# Fitting a minibinder to the helices of chorismate mutase

The surface covered by this binder belongs to a chorismate mutase from the DPANN group of archaea. It is a strip of leucines, isoleucines and phenylalanines, carried on helices and bordered by charged side chains. A 69-residue minibinder lay along it, making most of its contacts with its first helix and the rest with its second.

The target sequence: MLEKFRKKIDAIDRKIIFLLEERIKISINIGKFKKQNSLSIRDVNREKEIFSQITRKTSLDPNFIKQFYNLIFRFSRKIQK

The starting binder: MSQEQRIRLFLMFIRMLLQLVEVEAQLAEAEAAPEGSDSEERRERIRRLTRDATRLRAMIASLEKELFS

A model of the two together, with the target as the first chain:
């Protein structure tokens, strides 16, 4: 019983890492587009929009979502530079 | 450090955060279990999980500094 739940968590975690890697690949391409078009790397309005959309669709604590997406946004900005 | 290496470190950092969540959940479960005939086994499990959590926190802090400082 407990081993069955652990296997489900492991599978979910692999999916999380896979999706995060795919998101980073897209962020790299967005960074290239921004440089080619002389756009600012940070788009505060887009980040707020993403946060609003996610918190509306989940029952998870909004402070956790904020902390998690801040890590993603900080890393995405570094990789876009 | 190359961009590819930085991406790999970020993915490792997130993986370790996920592992820490699981270890802390197991530690809370072990601490809440009633003491019984398996008291020493329970205590050994708690010691192991506590050590694992401490190690994960140290590695996470180190990776965070490397990624974001």

A script chose the changes, and each candidate was built from and compared with the best design so far, called the reference. All structures and binding effects here came from computation, and none was measured.

## Along the first helix

The first candidate combined Q3A, L11G, L17Q and L18G, and was predicted to bind far less strongly. In the starting binder, Q3 had hydrogen-bonded to the backbone of target I79, L11 had rested against target L20 and E21, and L18 against target D13 and I16. The candidate could not be placed reliably on the target. Glycine offers no side chain and tends to loosen helices, which may explain the loss, though no change was tested separately.

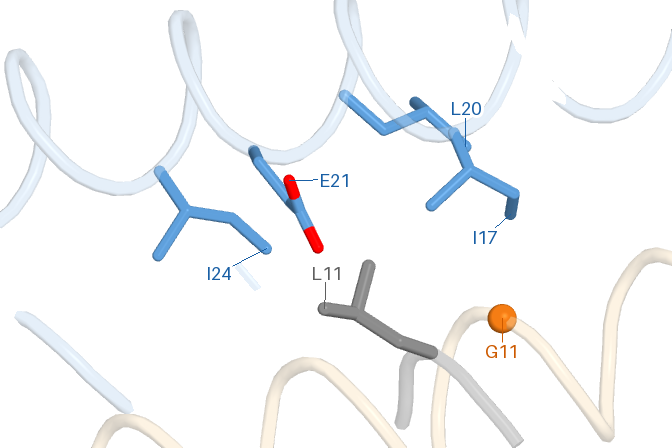
L11G near target I17, L20, E21 and I24, with the old side chain in gray, the new one in orange and target residues in blue. Each close-up shows one of several predicted models, with close polar atoms joined by dashes; the description keeps to bonds found in a majority of the models.

With Q3R, F13A, L17M and E22D, the binder was expected to bind more tightly. Where L17 had only grazed target L71, the longer, flexible M17 reached target F64, Q67 and F68. R3 gave up the backbone hydrogen bond but lay against target I28 as well as I79. A13 kept little of the old ring's contact with target L71, and D22 had no steady partner. The added packing plausibly outweighed the losses, and all four changes passed into the new reference.

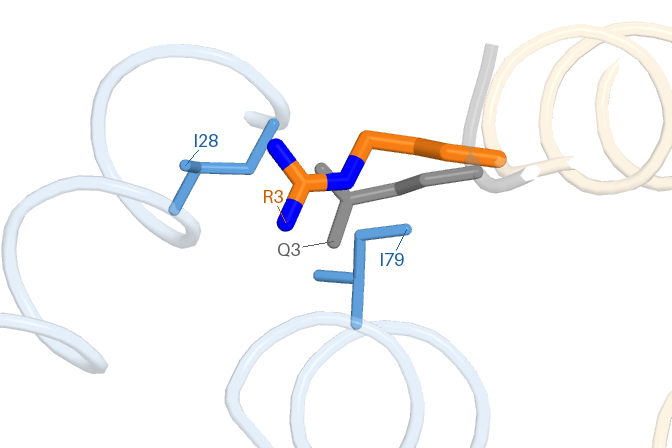
Q3R beside target I28 and I79.

## The aromatic contacts and their neighbors

Versus this reference, the F68L candidate was probably the weaker binder. Near the end of the second helix, the binder's F68 had spanned target L71, R74 and F75. Of these, leucine kept only R74, while adding a backbone hydrogen bond to target K78. The smaller side chain apparently could not cover the hydrophobic patch as the broad ring had.

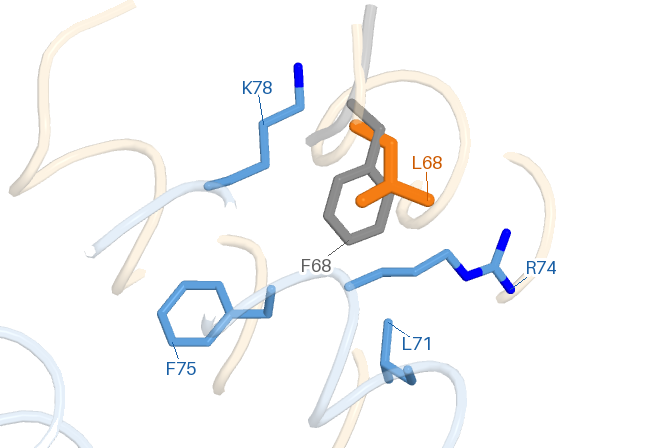
The binder's F68L change with target L71, R74, F75 and K78.

Changing the binder by F10L and E64L was predicted to make it bind far less strongly. F10 had sat amid target I24, L71, I72 and F75, and E64 had leaned on target L71. No dependable arrangement emerged for the new complex. Shrinking such a central ring is a likely cause, but its effect cannot be separated from that of E64L.

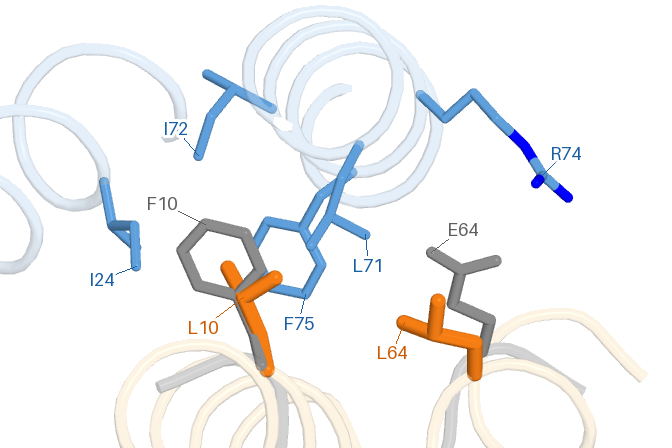
F10L and E64L among target I24, L71, I72, R74 and F75.

With R15H, the binder was expected to bind about as tightly as before. Arginine had lain along target I17, which histidine only brushed. That contact therefore seemed to contribute little, and the reference kept R15.

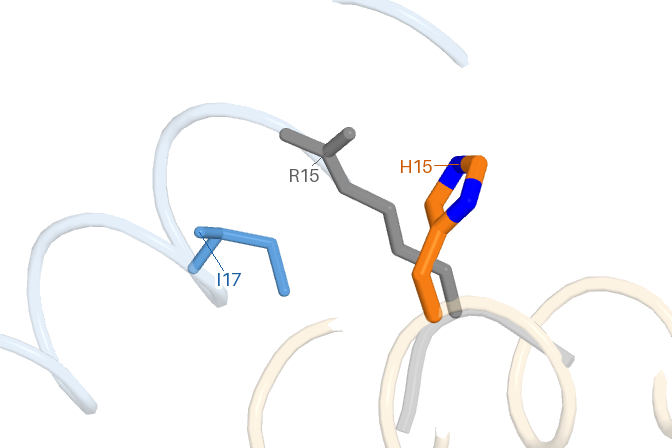
R15H next to target I17.

The candidate carrying R6K, E64D, L67K and F68E was probably a far weaker binder than the reference. The binder's R6, L67 and F68 had all touched target F75, while E64 had touched target L71. The candidate's position was too uncertain to read new contacts from. Replacing two hydrophobic side chains with charged ones may have been the main cost, since charges are expensive to remove from water.

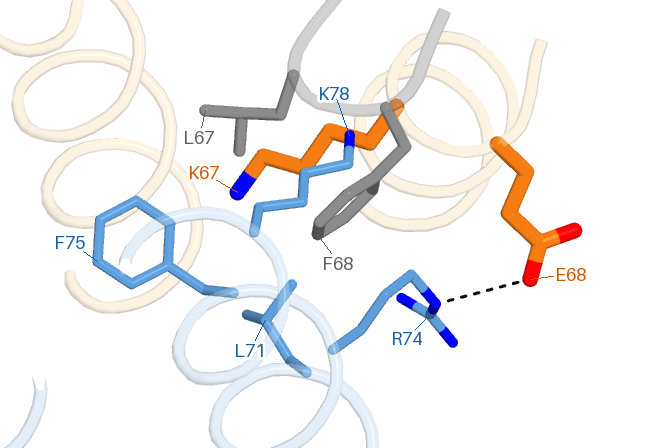
F68E and L67K facing target L71, R74, F75 and K78.

## The binder's two ends

When given R3F and L11I, the binder was predicted to bind far less strongly. R3 had contacted target I28 and I79, and L11 target I17, but the candidate had no clear binding position. The old contacts do not explain so large a drop, as both replacements could in principle suit nonpolar partners.

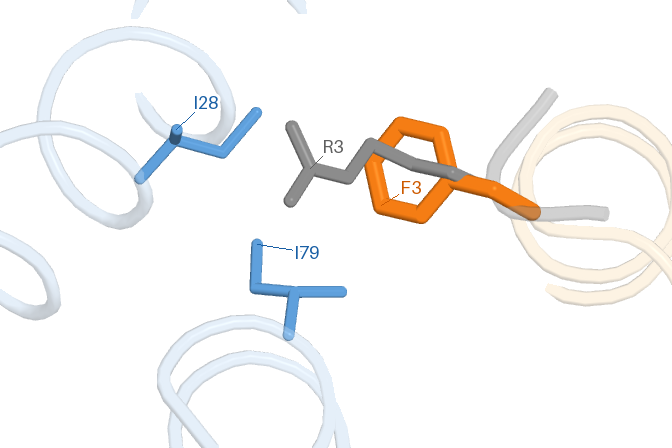
R3F beside target I28 and I79.

With R3H and F68Y, binding was expected to be far less tight. Histidine lacks the reach of the arginine that had spanned target I28 and I79, and tyrosine adds a polar hydroxyl to the ring that had covered target L71, R74 and F75. Either could have mattered, and there was no trustworthy model of the complex to tell them apart.

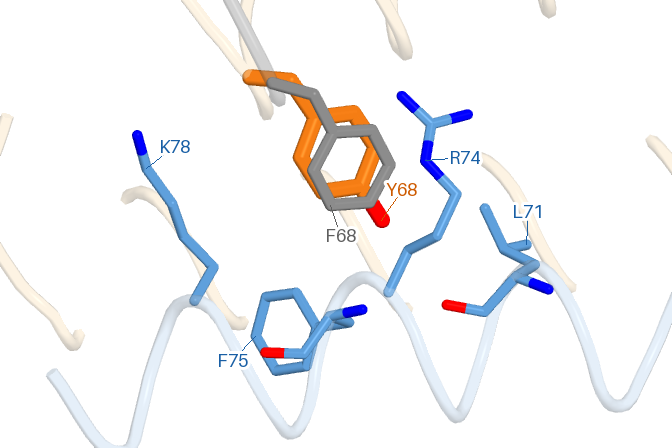
The binder's F68Y change near target L71, R74, F75 and K78.

Versus the reference, the E64D and F68M candidate was probably about as good a binder. Like leucine earlier, M68 lost target L71 and F75, kept target R74 and gained a backbone hydrogen bond to target K78. Meanwhile, D64 stayed against target L71 and formed a salt bridge with target R74. That charge pair may have offset the missing ring, or methionine may simply fit better than leucine. Neither change was carried forward.

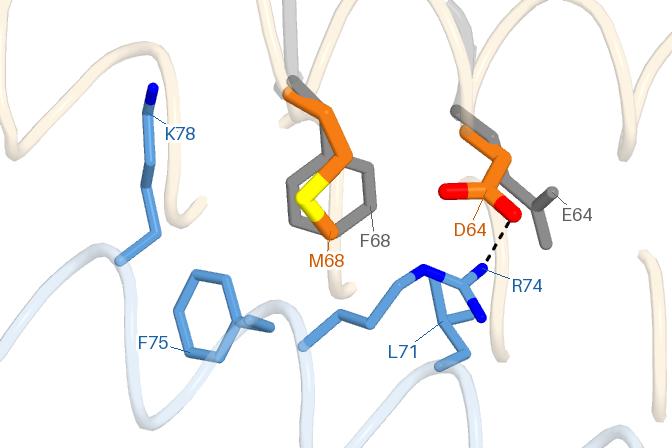
F68M and E64D with target L71, R74, F75 and K78.

## The middle of the first helix

Changed by L18Y alone, the binder was predicted to bind far less strongly. L18 had nestled against target I16, whereas the tyrosine version could not be positioned with any certainty. The site may have too little room for so long a ring, or no partner for its hydroxyl.

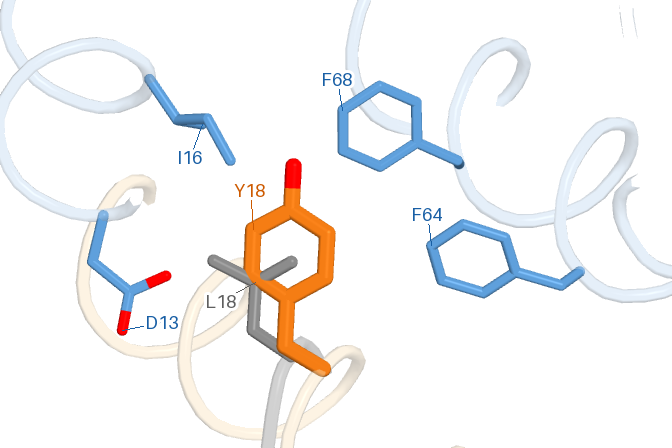
L18Y near target D13, I16, F64 and F68.

With R3I, L11Y, I14A and L18V, the binder was expected to bind far less tightly. The changes ran the length of the interface, from R3 at target I28 and I79, through L11 at target I17 and I14 at target L20, F68 and L71, to L18 at target I16. No convincing complex resulted, and the loss could not be assigned to any one change.

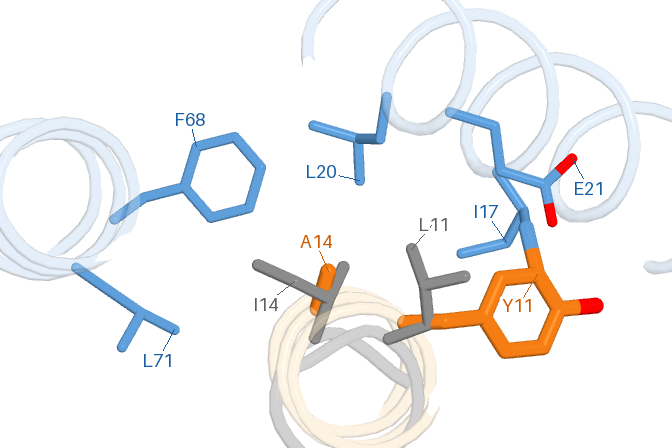
I14A and L11Y among target I17, L20, E21, F68 and L71.

Versus the reference, the L11K and I14A candidate was probably the stronger binder. Lysine preserved leucine's contact with target I17 and added a salt bridge to target E21. Its hydrocarbon stem and charged tip suit just such a boundary between nonpolar and acidic surface. A14 only skimmed the residues that I14 had pressed against, while M17 gained contact with target L71 and E64 largely lost it.

The salt bridge is an appealing explanation, though L11K was not tested alone. Both changes entered the reference, so I14A, also present in the previous candidate, was at least tolerable in this company.

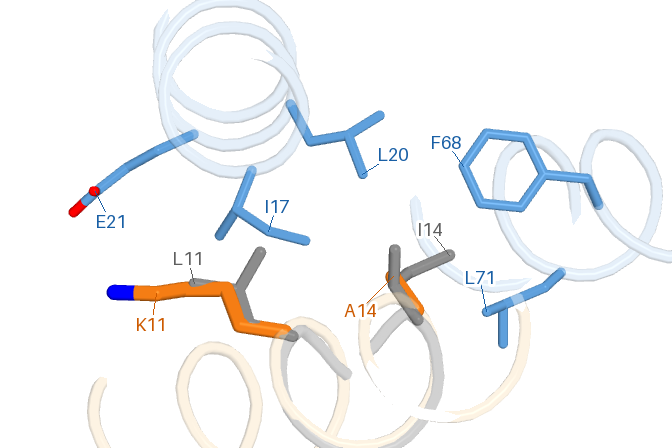
I14A and L11K among target I17, L20, E21, F68 and L71.

## The rim of the interface

Adding R15Q, D22L, E64M and L67V was predicted to make the binder bind less strongly. Q15 still met target I17, and V67 still met target F75. L22 exchanged an awkward closeness to the like-charged target D13 for contact with target I9, and M64 settled against target L71. These local contacts do not explain the result. Elsewhere, however, F10 lost target I72 and M17 lost target F68, suggesting a poorer fit at the center.

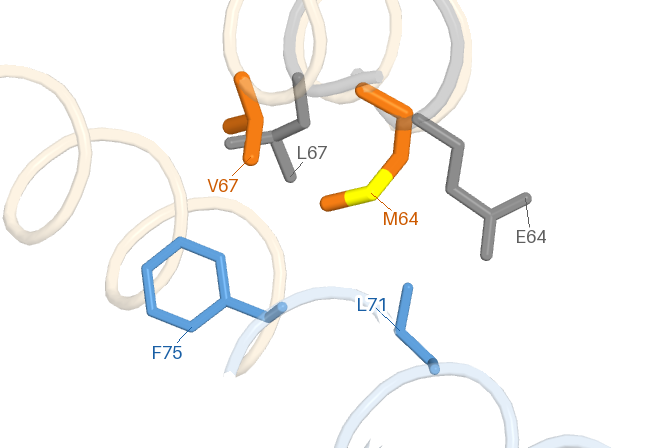
L67V and E64M beside target L71 and F75.

With R6A, the binder was expected to bind more tightly. The binder's R6 had touched target F75 and K78, bringing its positive charge close to the lysine's. Alanine kept the contact with target F75 and presumably relieved the repulsion. Nearby, L67 gained a backbone hydrogen bond to target K78, and R3 hydrogen-bonded to the backbone of target I79. This candidate became the reference.

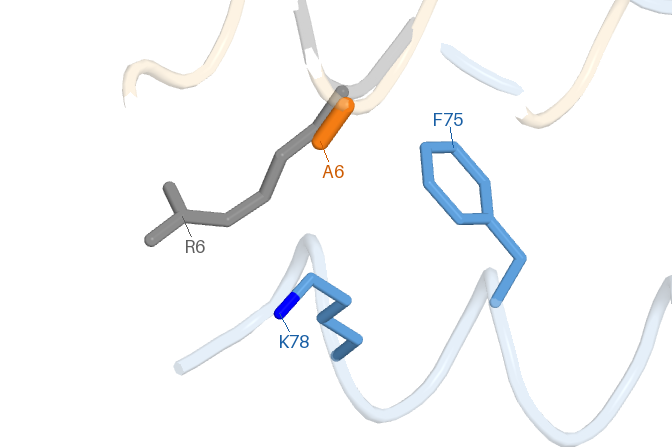
The binder's R6A change next to target F75 and K78.

Against that reference, the R3L and L18V candidate was probably the weaker binder. L3 still touched target I79, but lost both the hydrogen bond and the contact with target I28. V18 fell away from target I16 and made only glancing contact with target F64 and F68. Both replacements may have been too short for their sites.

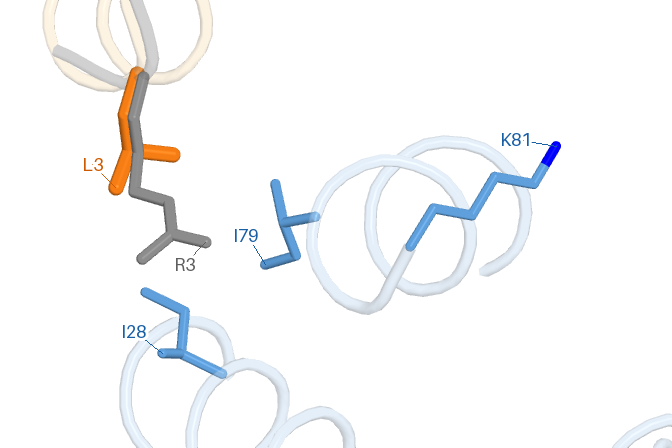
R3L with target I28, I79 and K81.

## Across the hydrophobic face

If changed by A6R, F10G, R15Y and F68Y, the binder was predicted to bind far less strongly. Glycine removed the ring that had contacted target L20, I24, L71, I72 and F75, while A6R restored the positive charge that had sat near target K78. Both are plausible causes, but the candidate's placement was unreliable, and the two tyrosines may also have contributed.

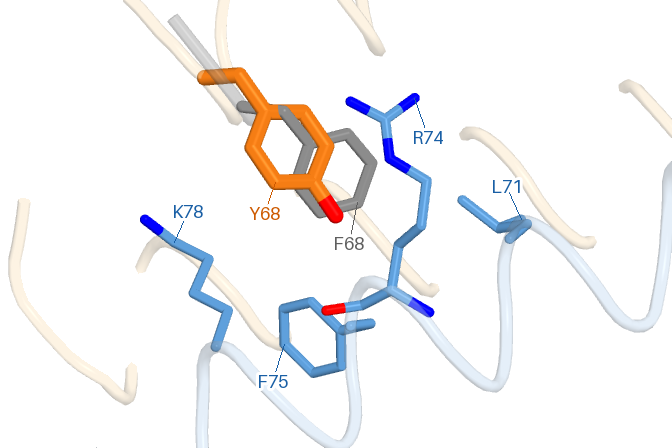
The binder's F68Y change, with the candidate laid onto the reference's pose, near target L71, R74, F75 and K78.

With I7W, R15L, L18F and E64L, the binder was expected to bind less tightly. W7 added target E21 and I79 to isoleucine's contacts with target I24 and F75. L15 added target D13, F18 added target F64 and F68, and L64 remained marginal. Yet R3 lost target I28, A6 lost target F75 and A13 lost target L71. The bulkier side chains may have propped the helix away from the surface, gaining contacts at their neighbors' expense.

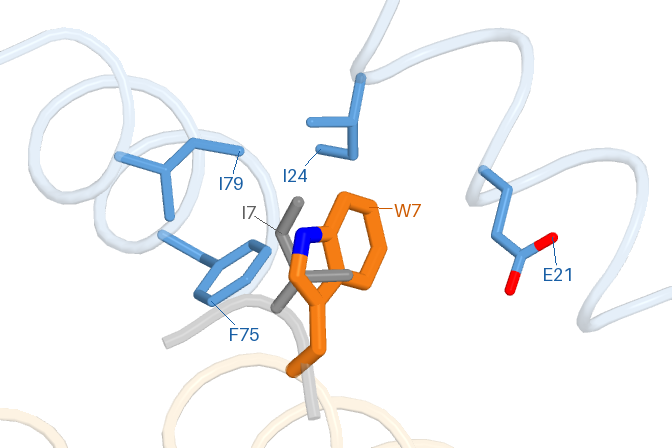
I7W among target E21, I24, F75 and I79.

## The whole interface

The best design was the reference established by R6A, carrying Q3R, R6A, L11K, F13A, I14A, L17M and E22D. It was predicted to bind far better than the starting binder, with a confidently modelled interface.

Its sequence: MSREQAIRLFKMAARMMLQLVDVEAQLAEAEAAPEGSDSEERRERIRRLTRDATRLRAMIASLEKELFS

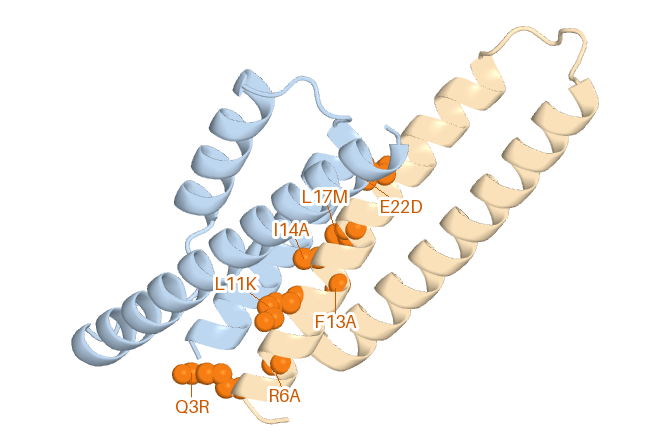
The final complex, with the target in pale blue, the binder in pale orange and side chains that differ from the start as orange spheres.

For this target, the predictions favored a hydrophobic center built on two binder phenylalanines: F10 amid target L20, I24, L71, I72 and F75, and F68 across target L71, R74, F75 and K78. Methionine at binder position 68 held even when paired with E64D. Medium-sized nonpolar side chains supported these rings, with I7 and L67 at target F75, L18 at target I16, V21 at target F64, and a flexible M17 reaching target Q67, F68 and L71. Alanine sufficed at binder positions 13 and 14.

At the rim, the predictions favored a long, hydrogen-bonding arginine at binder position 3, a lysine at 11 to pair with target E21, and a small, neutral residue at 6 beside target K78. They argued against arginine at 6, tyrosine at 18 and leucine at 68, each compared in isolation. Less directly, the combined changes argued against glycines in the first helix, charges at 67 and 68, and extra bulk that gains contacts in one place while loosening them in another.